# Designing a nanobody against bacterial thioredoxin

Target, bacterial thioredoxin: MVQLTRENFDEEVTEAVGRVLVDFWGPGCGPCRVMESVLEAVAARHPEVKVAQLDVAEHPDIAWAFRIVSVPTLLLFRDGVPVGEIVGAVPASRVEKLLAAA

Starting nanobody (both chains are numbered sequentially): QVQLQESGGGLVQAGGSLRLSCAASGTLSGMNLMGWYRQAPGKEREFVAAIFSNGITLYADSVKGRFTISRDNAKNTVYLQMNSLKPEDTAVYYCAVIAADPETGEKYEYWGQGTQVTVSS

The two are predicted to dock like this:
């Protein structure tokens, strides 16, 4: 999975063509680890979707700009535009449903 | 509507400490992020620190190790303990809250009026 930083966020997400699924996570977050495992499985099944992660503790300005109020939070981008959100750890089927709707 | 009331600013010597408080009146949903921004004259507003309702903390690199953010969820109050203050910490400090509507998921930003912190050398 792609690790997002302030330096690569625009290239990897806002300027990217297609779907990008971004996992906003933080250290000391048990549900974030559960969600990471779910996302690894989803990424393996959907090579056409870029799956990326952002550590909110290392990049708090980005987390604030996207109004992240809880971790983990998934944001789905399409052609650089947020088109879907899941708050909290969820099964892969919920992530698959989000991808299908986009 | 949520209103934010800040307190604790003032004048302090370099190396000193201040503790800022910000109380949110009204009803906040359980999913919110509370924090602080600051703005020095002639500079852009910059992030200082924030804390999620579950206690995970975020800090700007410039304040790590010197500032500590905490919150009391029962009082909807966020605190910023500022230690080892430097003249470059001089700014207006703004309390900010982002909260999600639990029914619609719609997000709202709330900002305080700001409190002056002045650190003399």
């Amino acid at each position: 999975m792609v690790q997002l930083t302030r330096e690569n966020f625009d290239e990897e997400v806002t300027e990217a063509v297609g779907r990008v699924l971004v996992d906003f996570w933080g250290p000391g977050c048990g549900p974030c680890r559960v969600m990471e495992s779910v996302l690894e499985a989803v990424a393996a099944r959907h090579p056409e979707v870029k799956v990326a992660q952002l550590d909110v503790a290392e990049h708090p300005d980005i987390a604030w700009a996207f109004r992240i109020v809880s971790v983990p939070t998934l944001l789905l981008f399409r052609d650089g535009v947020p088109v879907g959100e899941i708050v909290g750890a969820v099964p892969a089927s919920r992530v698959e449903k989000l991808l299908a709707a986009a | 509507q949520v209103q934010l009331q800040e307190s604790g600013g003032g004048l302090v010597q370099a190396g000193g400490s201040l503790r800022l408080s910000c109380a949110a009146s009204g009803t906040l949903s359980g999913m919110n992020l509370m924090g602080w921004y600051r703005q020095a004259p002639g500079k852009e507003r910059e992030f200082v620190a924030a804390i999620f309702s579950n206690g995970i903390t975020l800090y700007a690199d410039s304040v790590k190790g010197r500032f500590t953010i905490s919150r009391d969820n029962a009082k909807n109050t966020v605190y910023l303990q500022m230690n080892s203050l430097k003249p470059e910490d001089t700014a207006v400090y703004y309390c900010a809250v982002i909260a999600a509507d639990p029914e619609t998921g719609e997000k709202y930003e709330y900002w305080g009026q700001g409190t002056q912190v002045t650190v003399s050398s």

All structures and binding outcomes here are computed predictions, not measurements.

## Candidate 1

When threonine in place of Phe52 and arginine in place of Ile56 are modeled in the binder's CDR2, the complex is greatly destabilized. Phe52 originally rests against the target's Val56 and its Ile68–Val71 loop, while Ile56 grazes target Pro27, Cys29 and Val71. No reliable pose emerges, perhaps because polar side chains suit this largely nonpolar patch poorly. The starting design stays.

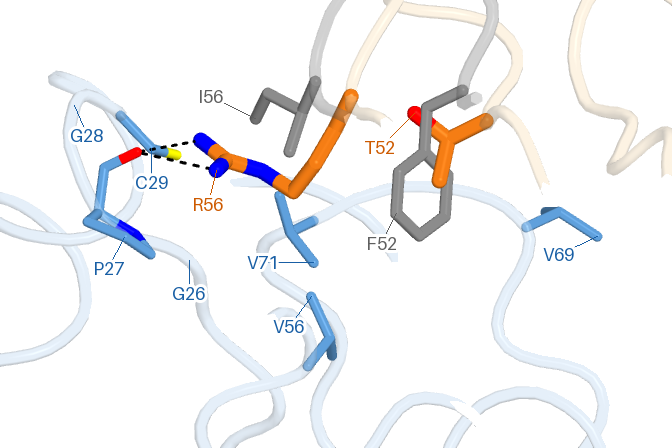
Thr52 and Arg56 near target Pro27, Val69 and Val71, with old side chains gray, new ones orange and target residues blue. Throughout, dashed lines are the polar contacts of just the one model drawn; the text counts only contacts that most of the models share.

## Candidate 2

Checked in silico, valine in place of Leu33 (CDR1) with aspartate in place of Leu58 (CDR2) looks like a downgrade. Val33 keeps the target's Trp64 and adds Val69. Asp58 hydrogen-bonds to the backbone of target Ala57 but gives up Val56, and the bond may not repay the cost of partly burying a charge. Neither change is kept.

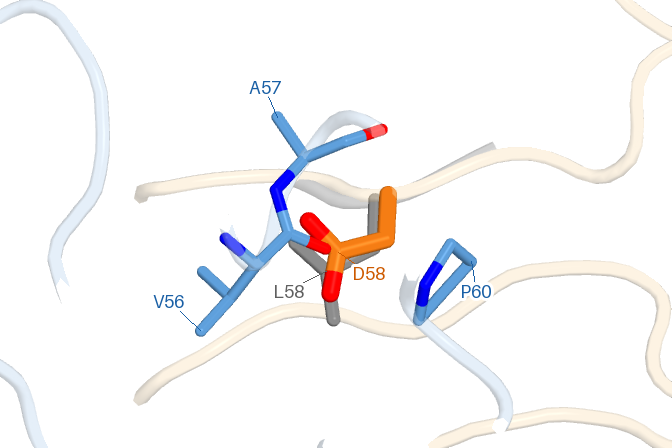
Aspartate in place of Leu58, beside target Val56, Ala57 and Pro60.

## Candidate 3

With methionine in place of Ala50 and tyrosine in place of Phe52, both in CDR2, estimated affinity is close to that of the starting design. Met50 meets the target's Trp64, as alanine does, and binder Glu109 and Trp111 now reach it too. Tyr52 gains a hydrogen bond to the backbone of target Ile68 but loses Val71. Gains and losses may cancel, and the starting design stays.

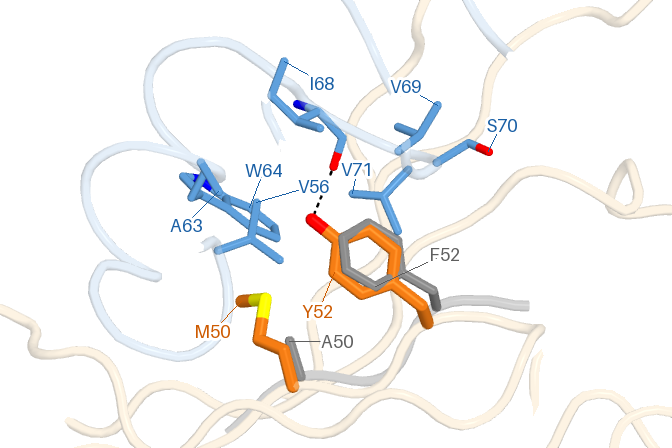
Met50 and Tyr52 with target Trp64 and the Ile68–Val71 loop.

## Candidate 4

Isoleucine in place of Leu33 with methionine in place of Phe52 is predicted to enhance affinity over the starting design. Ile33 holds the target's Trp64 and adds Val69, which binder Met31 also picks up. Met52 lets go of target Val56 and Ile68 but retains Val69, Ser70 and Val71. Closer nonpolar packing around Val69 may explain the gain, though neither change is tested alone. Both carry forward into the best design so far.

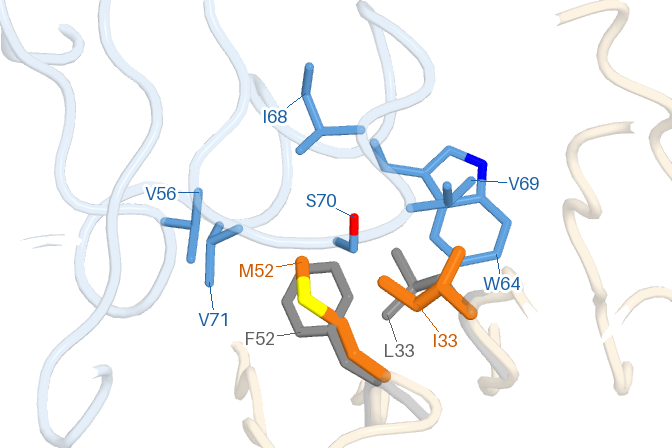
Ile33 and Met52 with target Trp64, Val69, Ser70 and Val71.

## Candidate 5

If we introduce asparagine in place of Met31 (CDR1) and aspartate in place of Ala99 (CDR3), predicted binding holds about steady. Position 31 trades nonpolar contact with the target's Val69 and Val87 for a hydrogen bond to Ser70, plausibly an even exchange. Position 99 has no lasting contact in either form. Candidate 4 remains the best design so far.

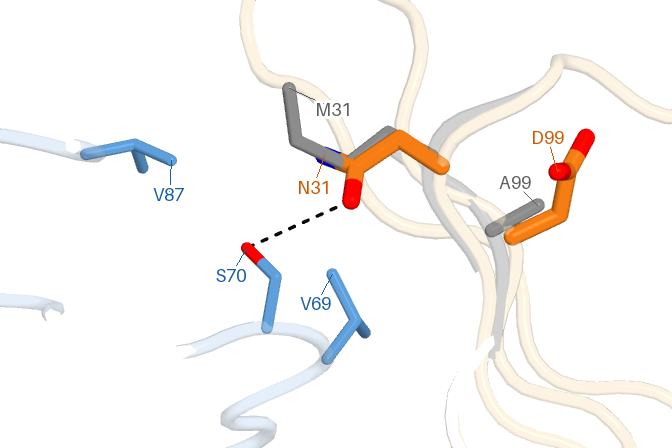
Asn31 and Asp99, shown with target Val69, Ser70 and Val87.

## Candidate 6

The takeaway for tyrosine in place of Ile33 and threonine in place of Ala96 (CDR3) is that predicted binding deteriorates. Both still touch the target's Trp64, and Tyr33 keeps Val69. Binder Ser53 gains hydrogen bonds to the Val69 backbone and Met52 reaches target Ile68, but binder Leu58 loses Pro60. The larger side chains may shift the nanobody on its site. Both are dropped.

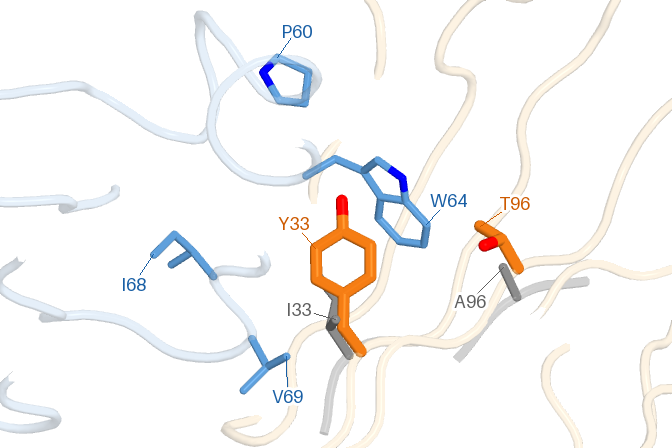
Tyr33 and Thr96 with target Pro60, Trp64 and Val69.

## Candidate 7

When isoleucine in place of Leu58 and isoleucine in place of Ala100 (CDR3) are modeled, the complex is destabilized. Yet Ile58 adds the target's Ala57 to Val56 and Pro60, Ile100 firms up a faint contact with Val69, and binder Ile56 settles against Val71. These contacts do not explain the decline. Candidate 4 stays.

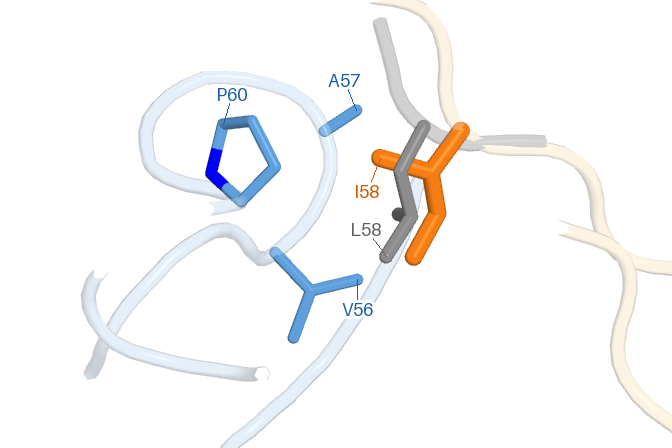
Isoleucine in place of Leu58, beside target Val56, Ala57 and Pro60.

## Candidate 8

Aspartate in place of Asn54 with methionine in place of Ile56, both in CDR2, looks like an upgrade in silico. Ile56 only brushes the target's Cys29 and Val71, whereas Met56 lies against Gly26 and Val71. Position 54 loses its faint touch on Val71. Methionine's longer, flexible chain may bridge the two target loops, although the aspartate could contribute too. Both are kept, making this the best design so far.

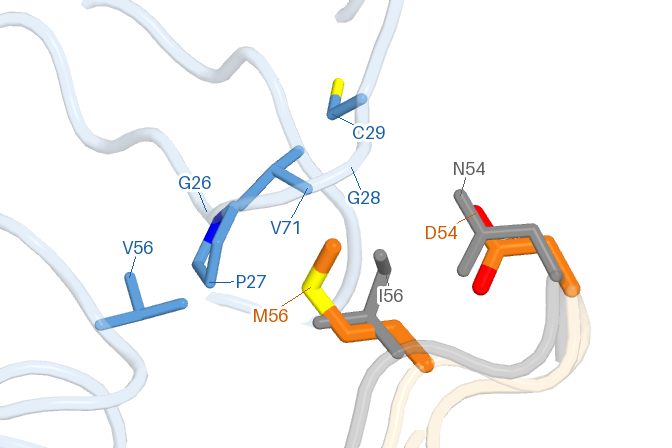
Asp54 and Met56 near target Gly26, Cys29 and Val71.

## Candidate 9

With arginine in place of Gly35 (CDR1) and arginine in place of Tyr108 (CDR3), estimated affinity is far below that of Candidate 8. Gly35 just grazes the target's Trp64, and Tyr108 has no lasting contact. The variant finds no dependable pose, possibly because a long, charged side chain cannot fit beside the tryptophan. Both changes are discarded.

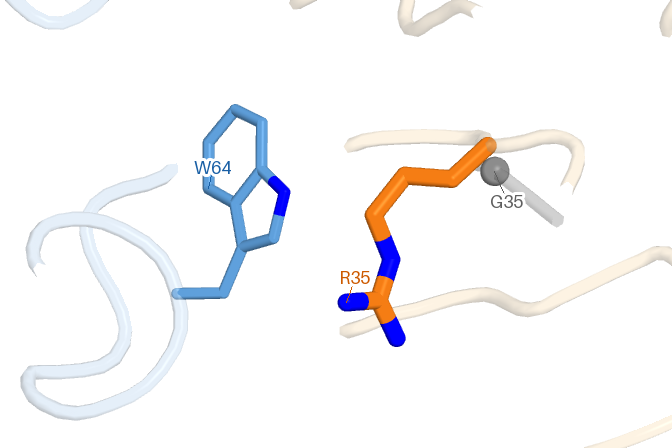
Arginine in place of Gly35, with target Trp64.

## Candidate 10

Histidine in place of Met52 with phenylalanine in place of Ala96 is predicted to reduce affinity sharply relative to Candidate 8. Met52's contacts with the target's Val69–Val71 and Ala96's with Trp64 give way to an uncertain pose. Histidine may be too polar for that loop, or phenylalanine may crowd the tryptophan. Neither is kept.

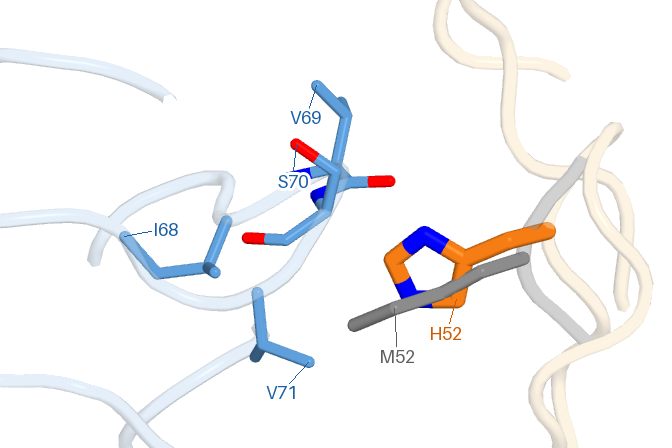
Histidine in place of Met52, by the target's Ile68–Val71 loop.

## Candidate 11

If we introduce methionine in place of Ile33 and leucine in place of Ile98 (CDR3), we see looser predicted binding. Met33 keeps the target's Trp64 but loses Val69, while Leu98 retains Trp64, Arg67 and Val69. The lost contact may matter, as may leucine's different branching. Candidate 8 stays.

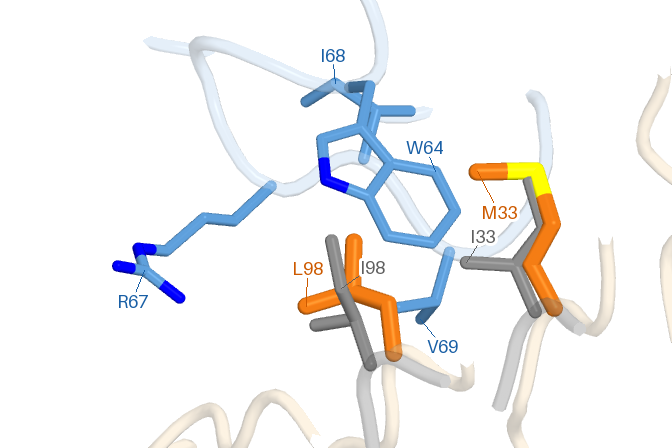
Met33 and Leu98 with target Trp64, Arg67 and Val69.

## Candidate 12

For leucine in place of Met31 with leucine in place of Ile98, the takeaway is weaker predicted binding than Candidate 8. Met31 spans the target's Val69, Ser70 and Val87, but Leu31 reaches only Val69. Leu98 keeps isoleucine's partners, while binder Ala50 slips off Trp64. Thinner coverage of the site may be responsible, and both changes are dropped.

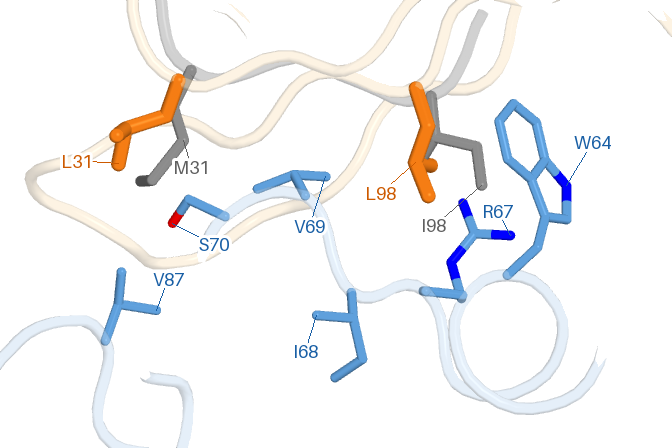
Leu31 and Leu98 with target Trp64, Val69, Ser70 and Val87.

## Candidate 13

When tyrosine in place of Leu58 and methionine in place of Tyr59 are modeled in CDR2, the complex is strongly destabilized. Tyr58 keeps the target's Val56 and Ala57 but loses Pro60. Position 59 gives up its light touch on Ala57 and Pro60, and binder Ala50 leaves Trp64. A ring may fit poorly where leucine sits. Candidate 8 stays.

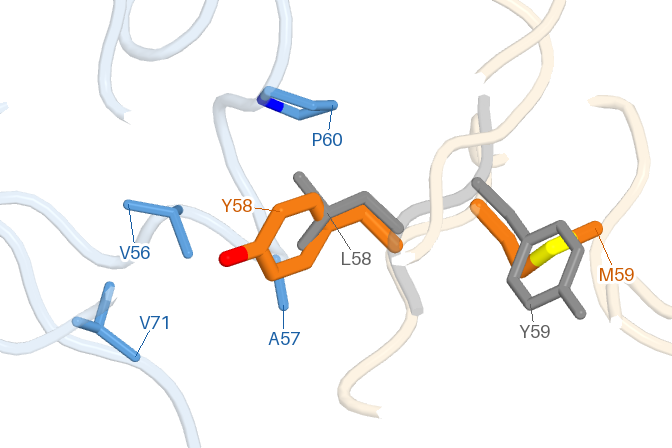
Tyr58 and Met59 near target Val56, Ala57 and Pro60.

## Candidate 14

In silico, phenylalanine in place of Leu58 with phenylalanine in place of Ile98 looks like a large downgrade from Candidate 8. Phe58 keeps leucine's partners, but Phe98 loses the target's Val69. Binder Lys107 no longer lies against target Arg67, although framework Phe47 gains Trp64. The rings may be too bulky for a close fit. Neither carries forward.

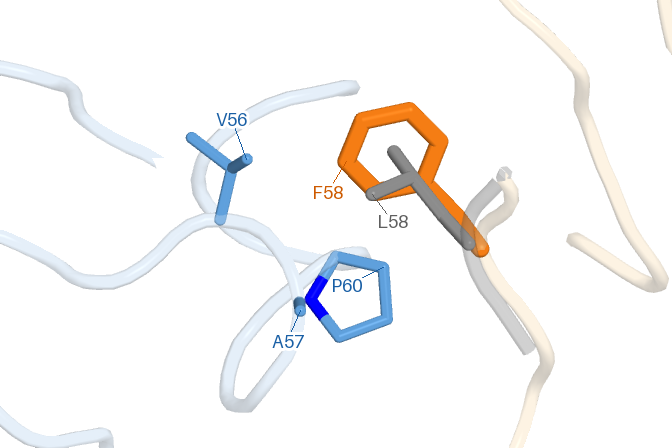
Phenylalanine in place of Leu58, beside target Val56, Ala57 and Pro60.

## Candidate 15

With valine in place of Ile33 and histidine in place of Leu58, estimated affinity is much lower than that of Candidate 8. Both positions keep their target partners, and only binder Met56's contact with Gly26 disappears, which hardly explains so large a drop. The result does fit the suggestion that rings suit position 58 poorly. Both changes are discarded.

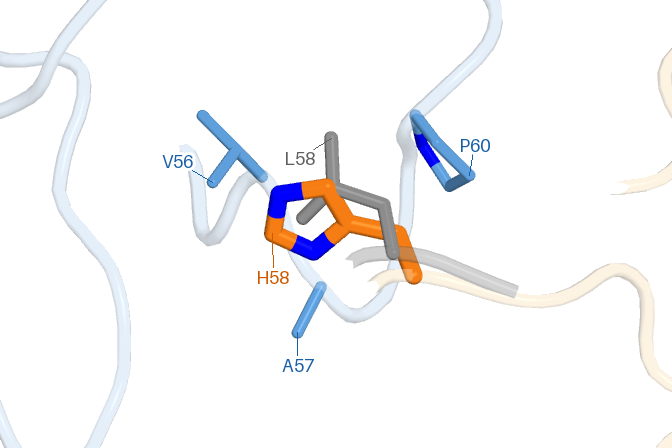
Histidine in place of Leu58, beside target Val56, Ala57 and Pro60.

## Candidate 16

Asparagine in place of Tyr59 with valine in place of Ile98 is predicted to reduce affinity relative to Candidate 8. Asn59 still skims the target's Ala57 and Pro60, and Val98 still meets Trp64, Arg67 and Val69, but binder Ala50 loses Trp64. The smaller side chains may leave the interface less snug. Neither is kept.

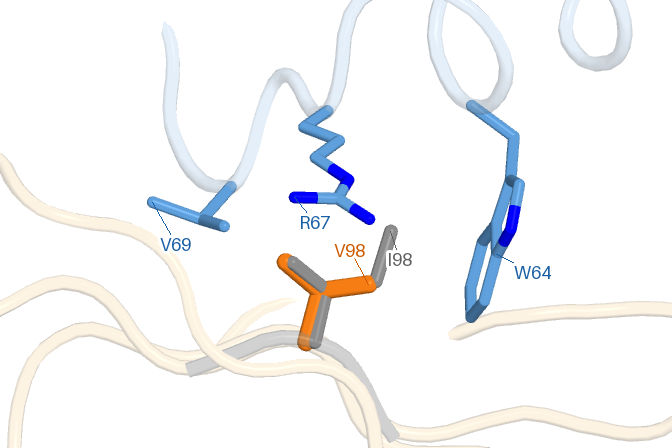
Valine in place of Ile98, with target Trp64, Arg67 and Val69.

## Candidate 17

If we introduce serine in place of Gly35 and glycine in place of Ala50, predicted binding is looser than for Candidate 8. Ser35, like glycine, only grazes the target's Trp64. Without its methyl group, position 50 loses that tryptophan, as does binder Ile33, suggesting that the pocket around it loosens. Both changes are dropped.

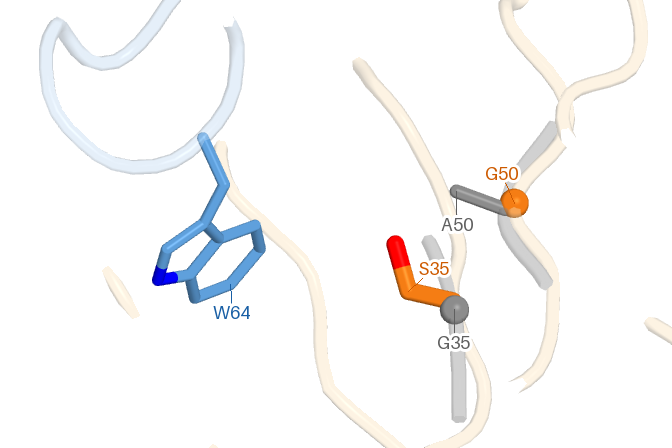
Ser35 and Gly50 with target Trp64.

## What this target wants from a binder

The best design overall is Candidate 8, carrying Ile33, Met52, Asp54 and Met56. It has a confidently modeled interface and is predicted to bind far better than the starting design.

Final sequence: QVQLQESGGGLVQAGGSLRLSCAASGTLSGMNIMGWYRQAPGKEREFVAAIMSDGMTLYADSVKGRFTISRDNAKNTVYLQMNSLKPEDTAVYYCAVIAADPETGEKYEYWGQGTQVTVSS

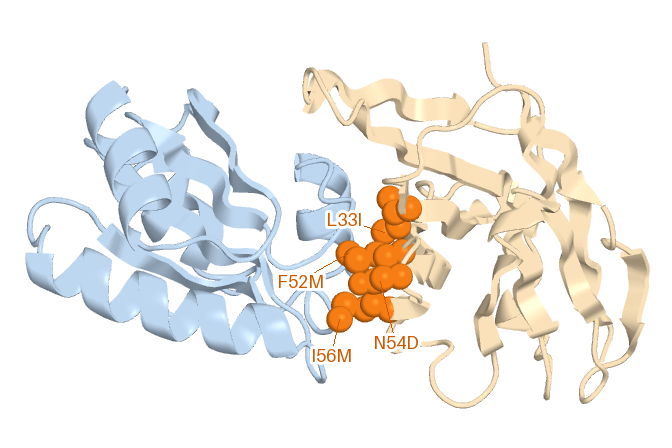
The final complex, with the target pale blue, the binder pale orange and side chains that differ from the start as orange spheres.

The predictions favor a mostly nonpolar surface, though paired changes make every single-position preference an inference. The target's helical Trp64 is enclosed by binder Ile33, Tyr37, Ala50, Ala96 and Ile98. Isoleucine is favored at 33 and 98, where it also reaches Val69, along with glycine at 35 and alanine at 96. Position 50 appears to need a side chain, either alanine or methionine.

Along the target's Val69–Val71 loop, flexible methionines at binder positions 31, 52 and 56 are favored, with asparagine at 31 and tyrosine at 52 apparently tolerated. Binder Leu58 covers target Val56, Ala57 and Pro60, helped at Pro60 by Phe47, and every candidate replacing that leucine fares worse. Two salt bridges, never directly changed, complete the interface: binder Lys107 to target Glu85, and binder Glu109 to target Arg67.

The predictions argue against rings or aspartate at 58, threonine or histidine at 52, added bulk at 35 or 96, and replacing Ile98. Extra contacts or hydrogen bonds alone do not ensure tighter predicted binding.